# Refining a minibinder against a GIY-YIG domain protein

The starting design is a 76-residue minibinder set against a GIY-YIG domain-containing protein from Gammaproteobacteria. Every structure and outcome here is a computed prediction, untested by experiment.

Target sequence: MANEVTYQLYIRLRRPCRIRAGRLPGHRLPAGWYVYTGSARRNLAARVERHLRRDKPRRWHIDWLLTRREARVVHVRLSARPECLENAAVGGRVLIPGFGASDCRAACGSHLRYLGTDRPTAVPEESLRRRHPGLRALHTALATGD

Starting binder: MVFRIRLDENSVLRIRIRRGPDGASVAQEYEARSDDEEARRRLREVRRRFIEGIVAAYVLRTGIPVSIDVDALLAQ

Predicted complex (target, then binder):
Amino acid sequence: MANEVTYQLYIRLRRPCRIRAGRLPGHRLPAGWYVYTGSARRNLAARVERHLRRDKPRRWHIDWLLTRREARVVHVRLSARPECLENAAVGGRVLIPGFGASDCRAACGSHLRYLGTDRPTAVPEESLRRRHPGLRALHTALATGD
Amino acid sequence: MVFRIRLDENSVLRIRIRRGPDGASVAQEYEARSDDEEARRRLREVRRRFIEGIVAAYVLRTGIPVSIDVDALLAQ
């Protein structure tokens, strides 16, 4: 049985930028929204937290994007469905063939998908406005009667 | 589903997973008697392990996808 959790990073790129990920050719990325799909069997939290850091060596293709000042991960989705199925379900466009796909057995082409300039429905509007809530403010704002 | 995590004598973290039509979302409540740096660090460490211990298990067991706001995950 697969114990992998698929994670999807919703990335806002606030300005166009050019990246050269690993051995791939350089590409100009338009501003807008991107989804990167990956998976982890172990150390899921550490893997996701590493993706959120800017100060890190560049090992995976996604590192060349997420170390850019123009890029910010705004939202994370976790799923039990296989990585390639979740990646295919994103839609959008592939701008960098081969990105994040060196281990892909389903021939997905790329695990980074461009969604355009409109906020994806999966990303709540409040995620864009919430930049530094205090822990107490977060406690108050998220408290429910459940 | 609600999980209560006592961080120390003065601090409790509640984690709520709310199910909706398109998946589930995670909400956090944190209450502390003092706002010191050590308590904040413990909270961050607990949140980091939460994905692997609680949220990942929920996702794998139920098949329901879960959404997490990054700022809530990294909150001071």

The binder's fourth strand pairs with a target strand, through backbone hydrogen bonds from binder V66 and I68 to target L78 and V76. Its first helix lays I51 and E52 against target L44 and A45, forms a salt bridge from R48 to target E49, and rests V59 and L60 near target A80 and V5. Its short second helix covers target L52. Further contacts reach the target's C-terminal stretch, including L135, H139 and L142.

Each step makes one swap in the binder and compares the result with the incumbent, the best design so far.

## 1. A56S

Swapping A56 for serine leaves predicted binding about the same. Both residues, on the first helix, only graze target V5 and L44. The added hydroxyl finds no steady partner on these nonpolar side chains, and alanine stays.

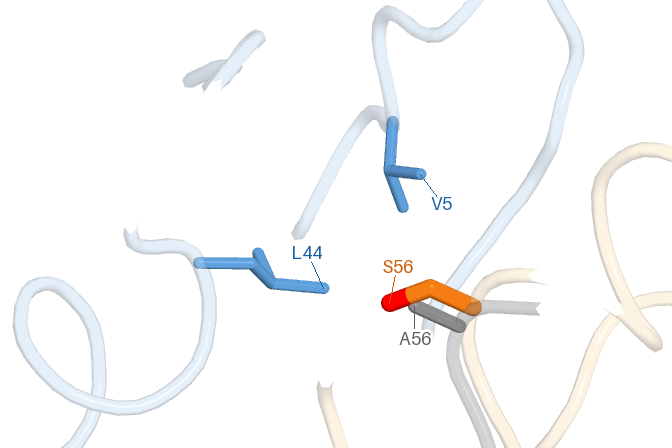
A56S beside target V5 and L44, with the old side chain gray, the new one orange and the target's residues blue. Throughout, dashed lines are the polar contacts of just the one model drawn; a bond that most other predictions lack is treated as absent in the text.

## 2. S67E

S67E is predicted to weaken binding. On the pairing strand, serine touches target H75 and hydrogen-bonds to it. Glutamate does the same and also reaches target R77, forming a salt bridge. The extra contacts do not explain the loss, though a long, charged side chain can cost more to immobilize and strip of water than it repays. Serine is kept.

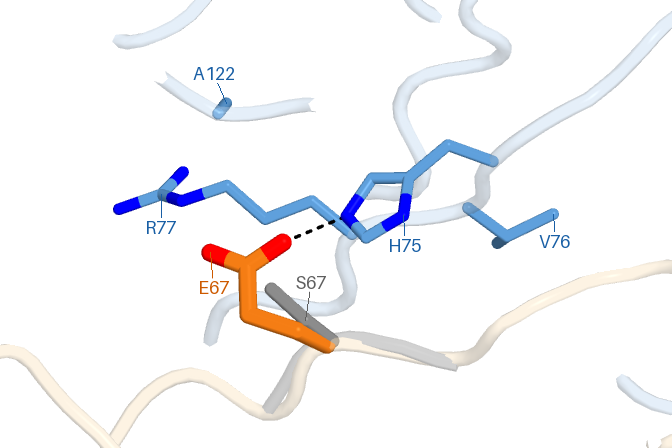
S67E with target H75, V76, R77 and A122.

## 3. A75P

With A75P, the modelled interface is no better or worse. Alanine, in the binder's tail, brushes target L135, whereas proline has no steady contact and the binder settles differently. That light touch seems dispensable, and the incumbent stands.

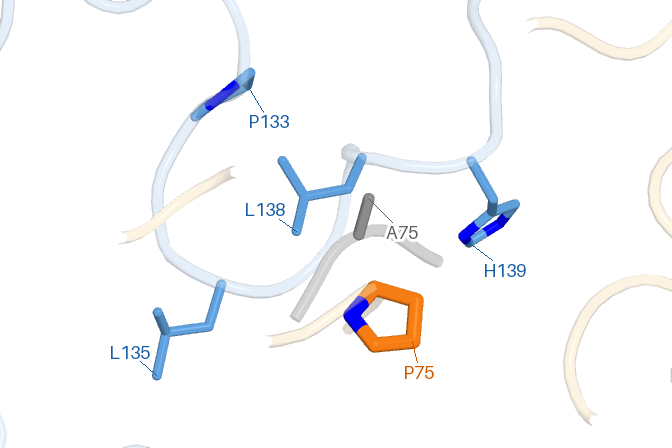
A75P near target P133, L135, L138 and H139.

## 4. A27G

The predicted effect of A27G is neutral. Alanine on the third strand rests against target L142, a contact that glycine loses. The binder moves, and its D71 also leaves target R130. Neither contact appears to matter much, but nothing is gained, so the swap is dropped.

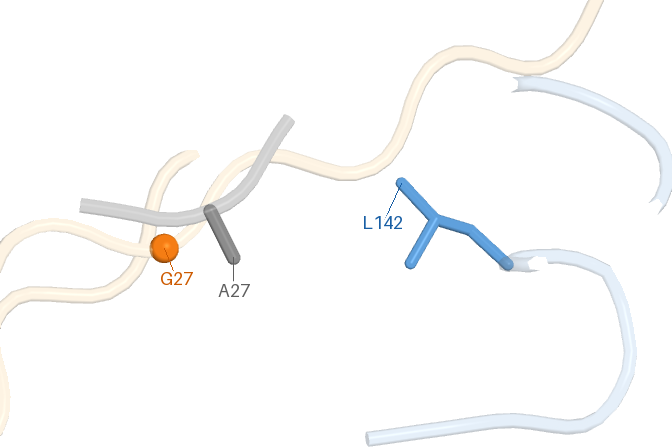
A27G with target L142.

## 5. R18L

R18L makes little difference to predicted binding. Neither residue at this second-strand position holds a target contact. As the binder repositions, its E52 loses the hydrogen bond to target L44 and the contact with A45, while its D71 parts from target R130. The contacts do not show why these losses are tolerated. Arginine remains.

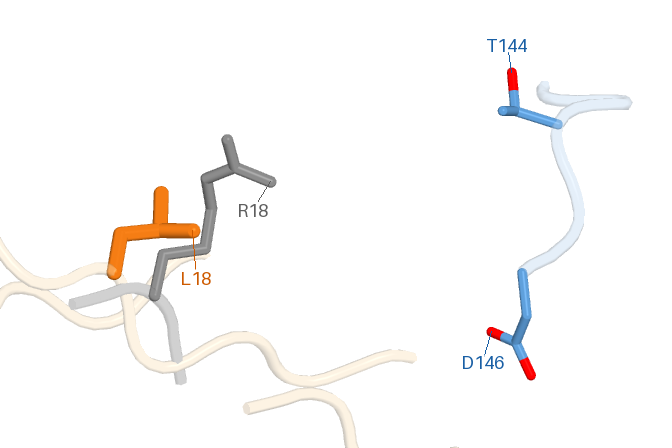
R18L near target T144 and D146.

## 6. R40Q

By the model, the R40Q variant is about as likely to bind as the incumbent. Arginine on the first helix lies against target L135, while the shorter, uncharged glutamine has no lasting contact. Again the target's C-terminal stretch seems to contribute little. The swap is not adopted.

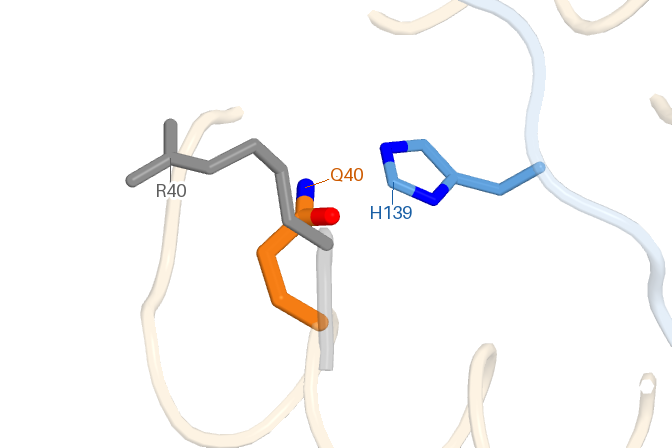
R40Q near target H139, with the old binder laid onto the new pose.

## 7. L60Y

The predicted effect of L60Y is negative. Leucine, late in the first helix, fits against target N3 and V5. With tyrosine, the binder cannot be placed with confidence, so its new contacts are unknown. A bulky ring with a polar tip may suit this spot less well than a compact hydrocarbon. Leucine stays.

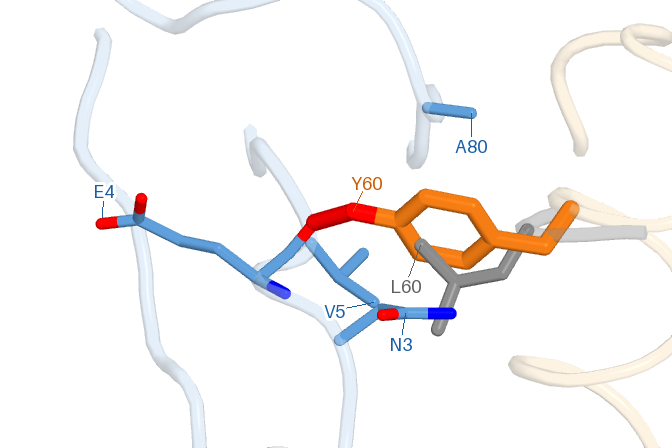
L60Y with target N3, E4, V5 and A80.

## 8. E52D

With E52D, the modelled interface improves. Glutamate on the first helix leans on target N43, L44 and A45 and hydrogen-bonds to the backbone of L44. Aspartate, one carbon shorter, still touches N43 and, as the binder adjusts, bonds to the backbones of both L44 and A45.

Those residues begin a target helix, where backbone NH groups lack their usual partners and welcome a negative charge. Aspartate probably caps this helix end more neatly. The variant becomes the incumbent.

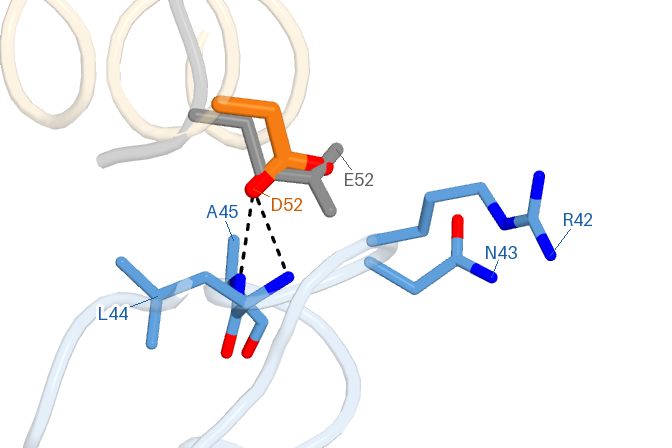
E52D with target R42, N43, L44 and A45.

## 9. V70P

V70P is predicted to strengthen binding. In the incumbent, valine at the start of the second helix touches target L52, V74 and H75. Proline retains these and, with the binder slightly differently seated or turned, also meets V73 and V76.

Proline is often comfortable in a helix's first turn, and its ring may stiffen the junction while covering more of this largely nonpolar patch. The swap is carried forward alongside E52D.

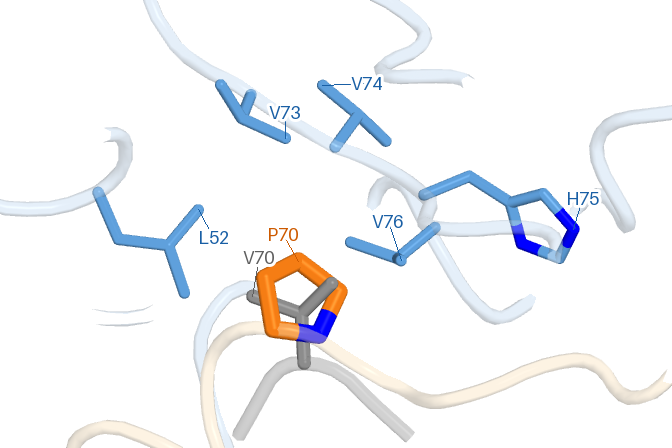
V70P with target L52, V73, V74, H75 and V76.

## 10. S67E

When S67E is tried on the new incumbent, the modelled interface deteriorates. Serine's hydrogen bond to target H75 gives way to a simple touch from glutamate. The binder moves, and its P70 loses target V76. Glutamate has now fared worse both with and without a salt bridge, suggesting that this position prefers a small polar residue. Serine is retained.

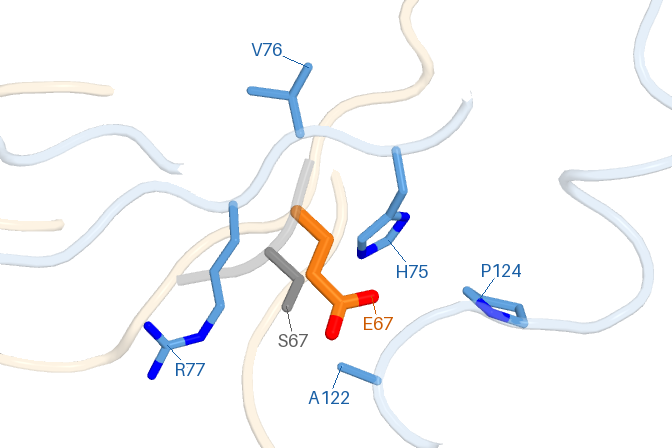
S67E with target H75, V76, R77, A122 and P124.

## 11. L60Q

L60Q makes the design far less likely to bind, by the model. Leucine now nestles among target A2, N3, V5 and A80. Glutamine trades all of this for a hydrogen bond to the backbone of target E4. In the altered arrangement, binder R48 and P70 no longer press against target E49 and V76, respectively.

Together with tyrosine's result, this suggests a need for a medium-sized, fully nonpolar side chain. The incumbent keeps its leucine.

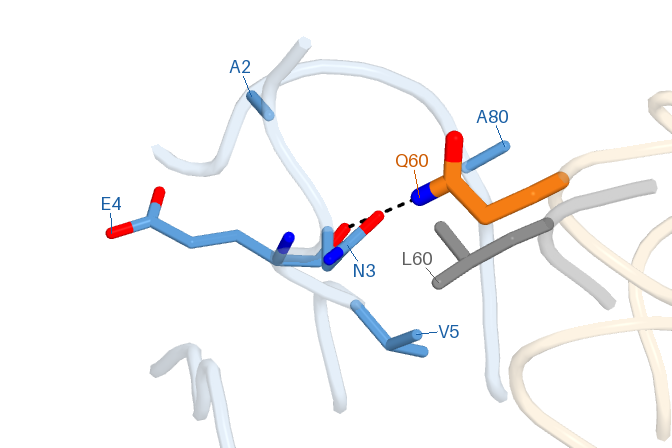
L60Q with target A2, N3, E4, V5 and A80.

## 12. Q28Y

Predicted binding holds level with Q28Y. Glutamine on the third strand skims target L135, and tyrosine makes no steady contact. The binder resettles so that its Y30 meets L135 while its P70 loses target V76, changes that may offset each other. Glutamine stays.

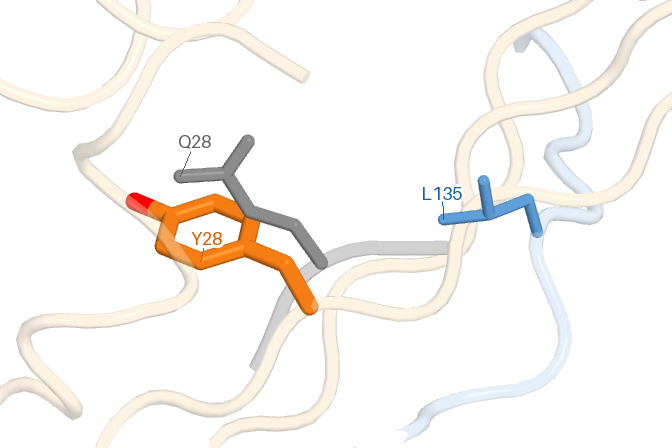
Q28Y with target L135.

## 13. R14D

R14D has no appreciable predicted effect. Neither residue at this second-strand site engages the target steadily, although the binder's placement changes. The charge reversal probably matters little because it has no regular partner across the interface. The incumbent is unchanged.

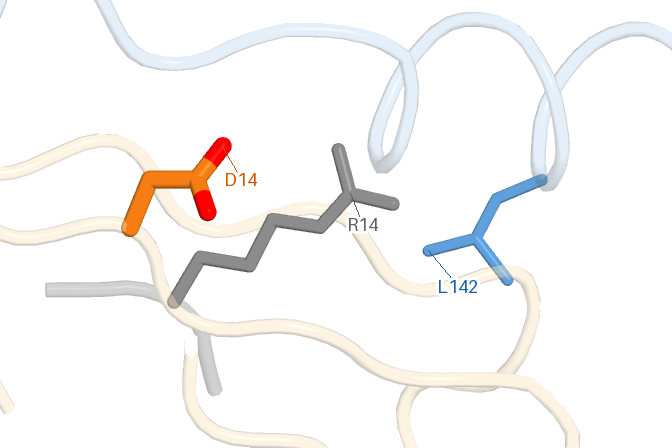
R14D near target L142.

## 14. E38D

The modelled interface is just as good with E38D. Both side chains, early in the first helix, stay clear of the target. The same shortening that helped at position 52 has no target backbone to engage here, and it is not kept.

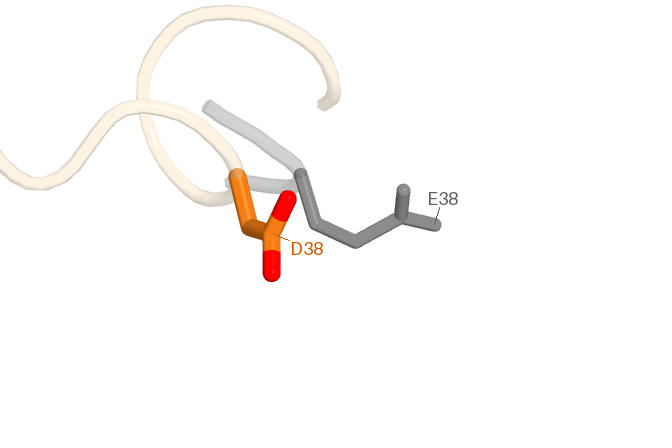
E38D, with no target residue close enough to be drawn.

## 15. E29Q

E29Q neither strengthens nor weakens predicted binding. This loop glutamate touched target H139 in the starting design but has no stable contact in the incumbent, and glutamine makes none either. The binder moves without benefit, so glutamate remains.

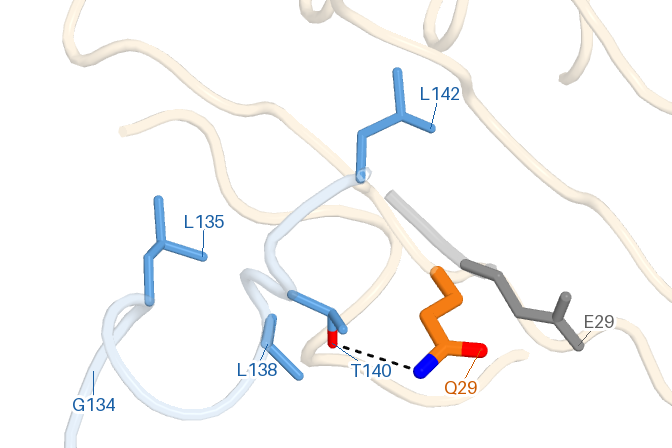
E29Q near target G134, L135, L138, T140 and L142.

## 16. T62L

The predicted effect of T62L is strongly negative. Threonine, at the end of the first helix, has no steady target contact, yet the leucine variant yields no reliable placement on the target. No lost threonine contact can explain this. One possibility is that threonine helps finish the helix and shape the turn into the pairing strand. The swap is rejected.

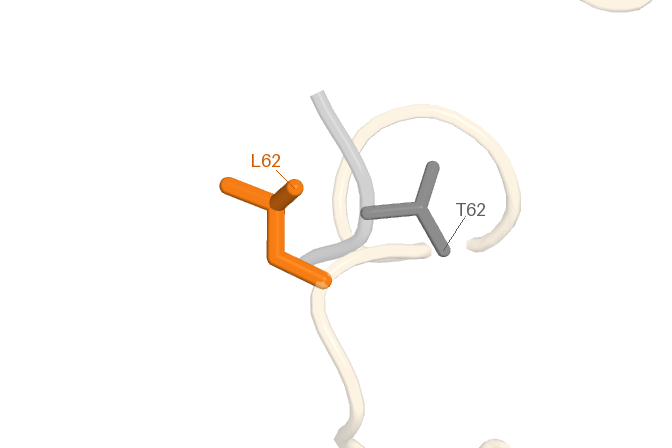
T62L, with the variant laid onto the earlier design's pose and no target residue close enough to be drawn.

## 17. A27I

With A27I, the design is more likely to bind, by the model. Neither the incumbent's alanine nor isoleucine holds a target contact, so direct contacts cannot account for the gain, though the binder does reposition. Branched residues such as isoleucine favor strands and might steady the binder's sheet. Since glycine was neutral here in an earlier design, that explanation is tentative. The swap joins the incumbent.

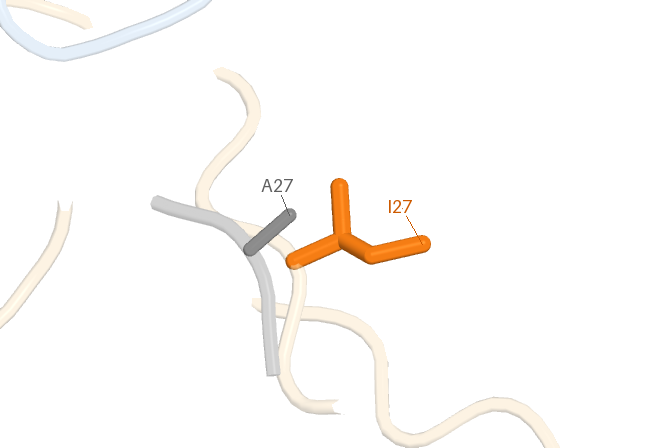
A27I, with no target residue close enough to be drawn.

## 18. R47L

R47L is predicted to weaken binding sharply. Neither side chain at this first-helix position contacts the target steadily. However, the binder changes position, and neighboring R48 no longer lies against target E49. The harm is presumably indirect, perhaps through the way the helix is held. Arginine stays.

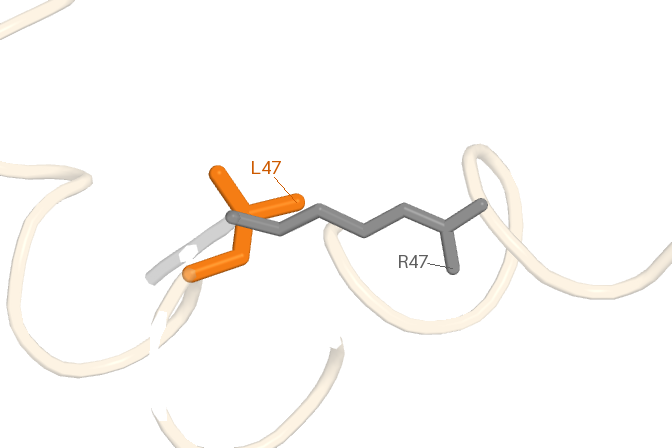
R47L, with the old binder laid onto the new pose and no target residue close enough to be drawn.

## The resulting design

The best design carries E52D, V70P and A27I. By the model it is far more likely to bind than the starting design, and its interface is predicted with confidence.

Final binder: MVFRIRLDENSVLRIRIRRGPDGASVIQEYEARSDDEEARRRLREVRRRFIDGIVAAYVLRTGIPVSIDPDALLAQ

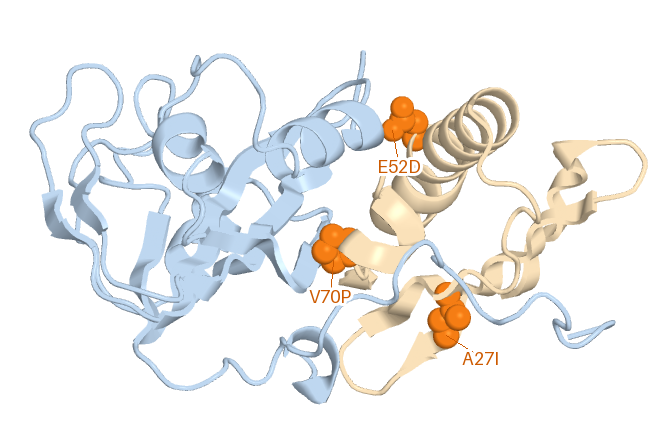
The whole final complex, with the target pale blue, the binder pale orange and the side chains that differ from the start as orange spheres.

## What this target wants from a binder

The predictions favor a binder that pairs with the target's strand and covers the helix beside it. Binder V66 and I68 supply backbone bonds to target L78 and V76. Between them, position 67 does better with a small serine facing target H75 than with glutamate.

The best models have a short acidic side chain, D52, capping the target helix at L44 and A45. They also favor proline at 70 over target L52 and V73 to V76, and leucine at 60 against target N3, V5 and A80, where tyrosine and glutamine both fare worse.

Nonpolar I51, V59 and L74 extend the contact surface, and binder R48 and D71 form salt bridges with target E49 and R72. These positions were never swapped, so their importance is inferred from the structures alone.

Contacts with the target's C-terminal stretch come and go with little predicted effect, and an added salt bridge or hydrogen bond is no guarantee of improvement. Residues without target contacts can still matter: the predictions favor isoleucine at binder position 27 and argue strongly against leucine in place of R47 or T62.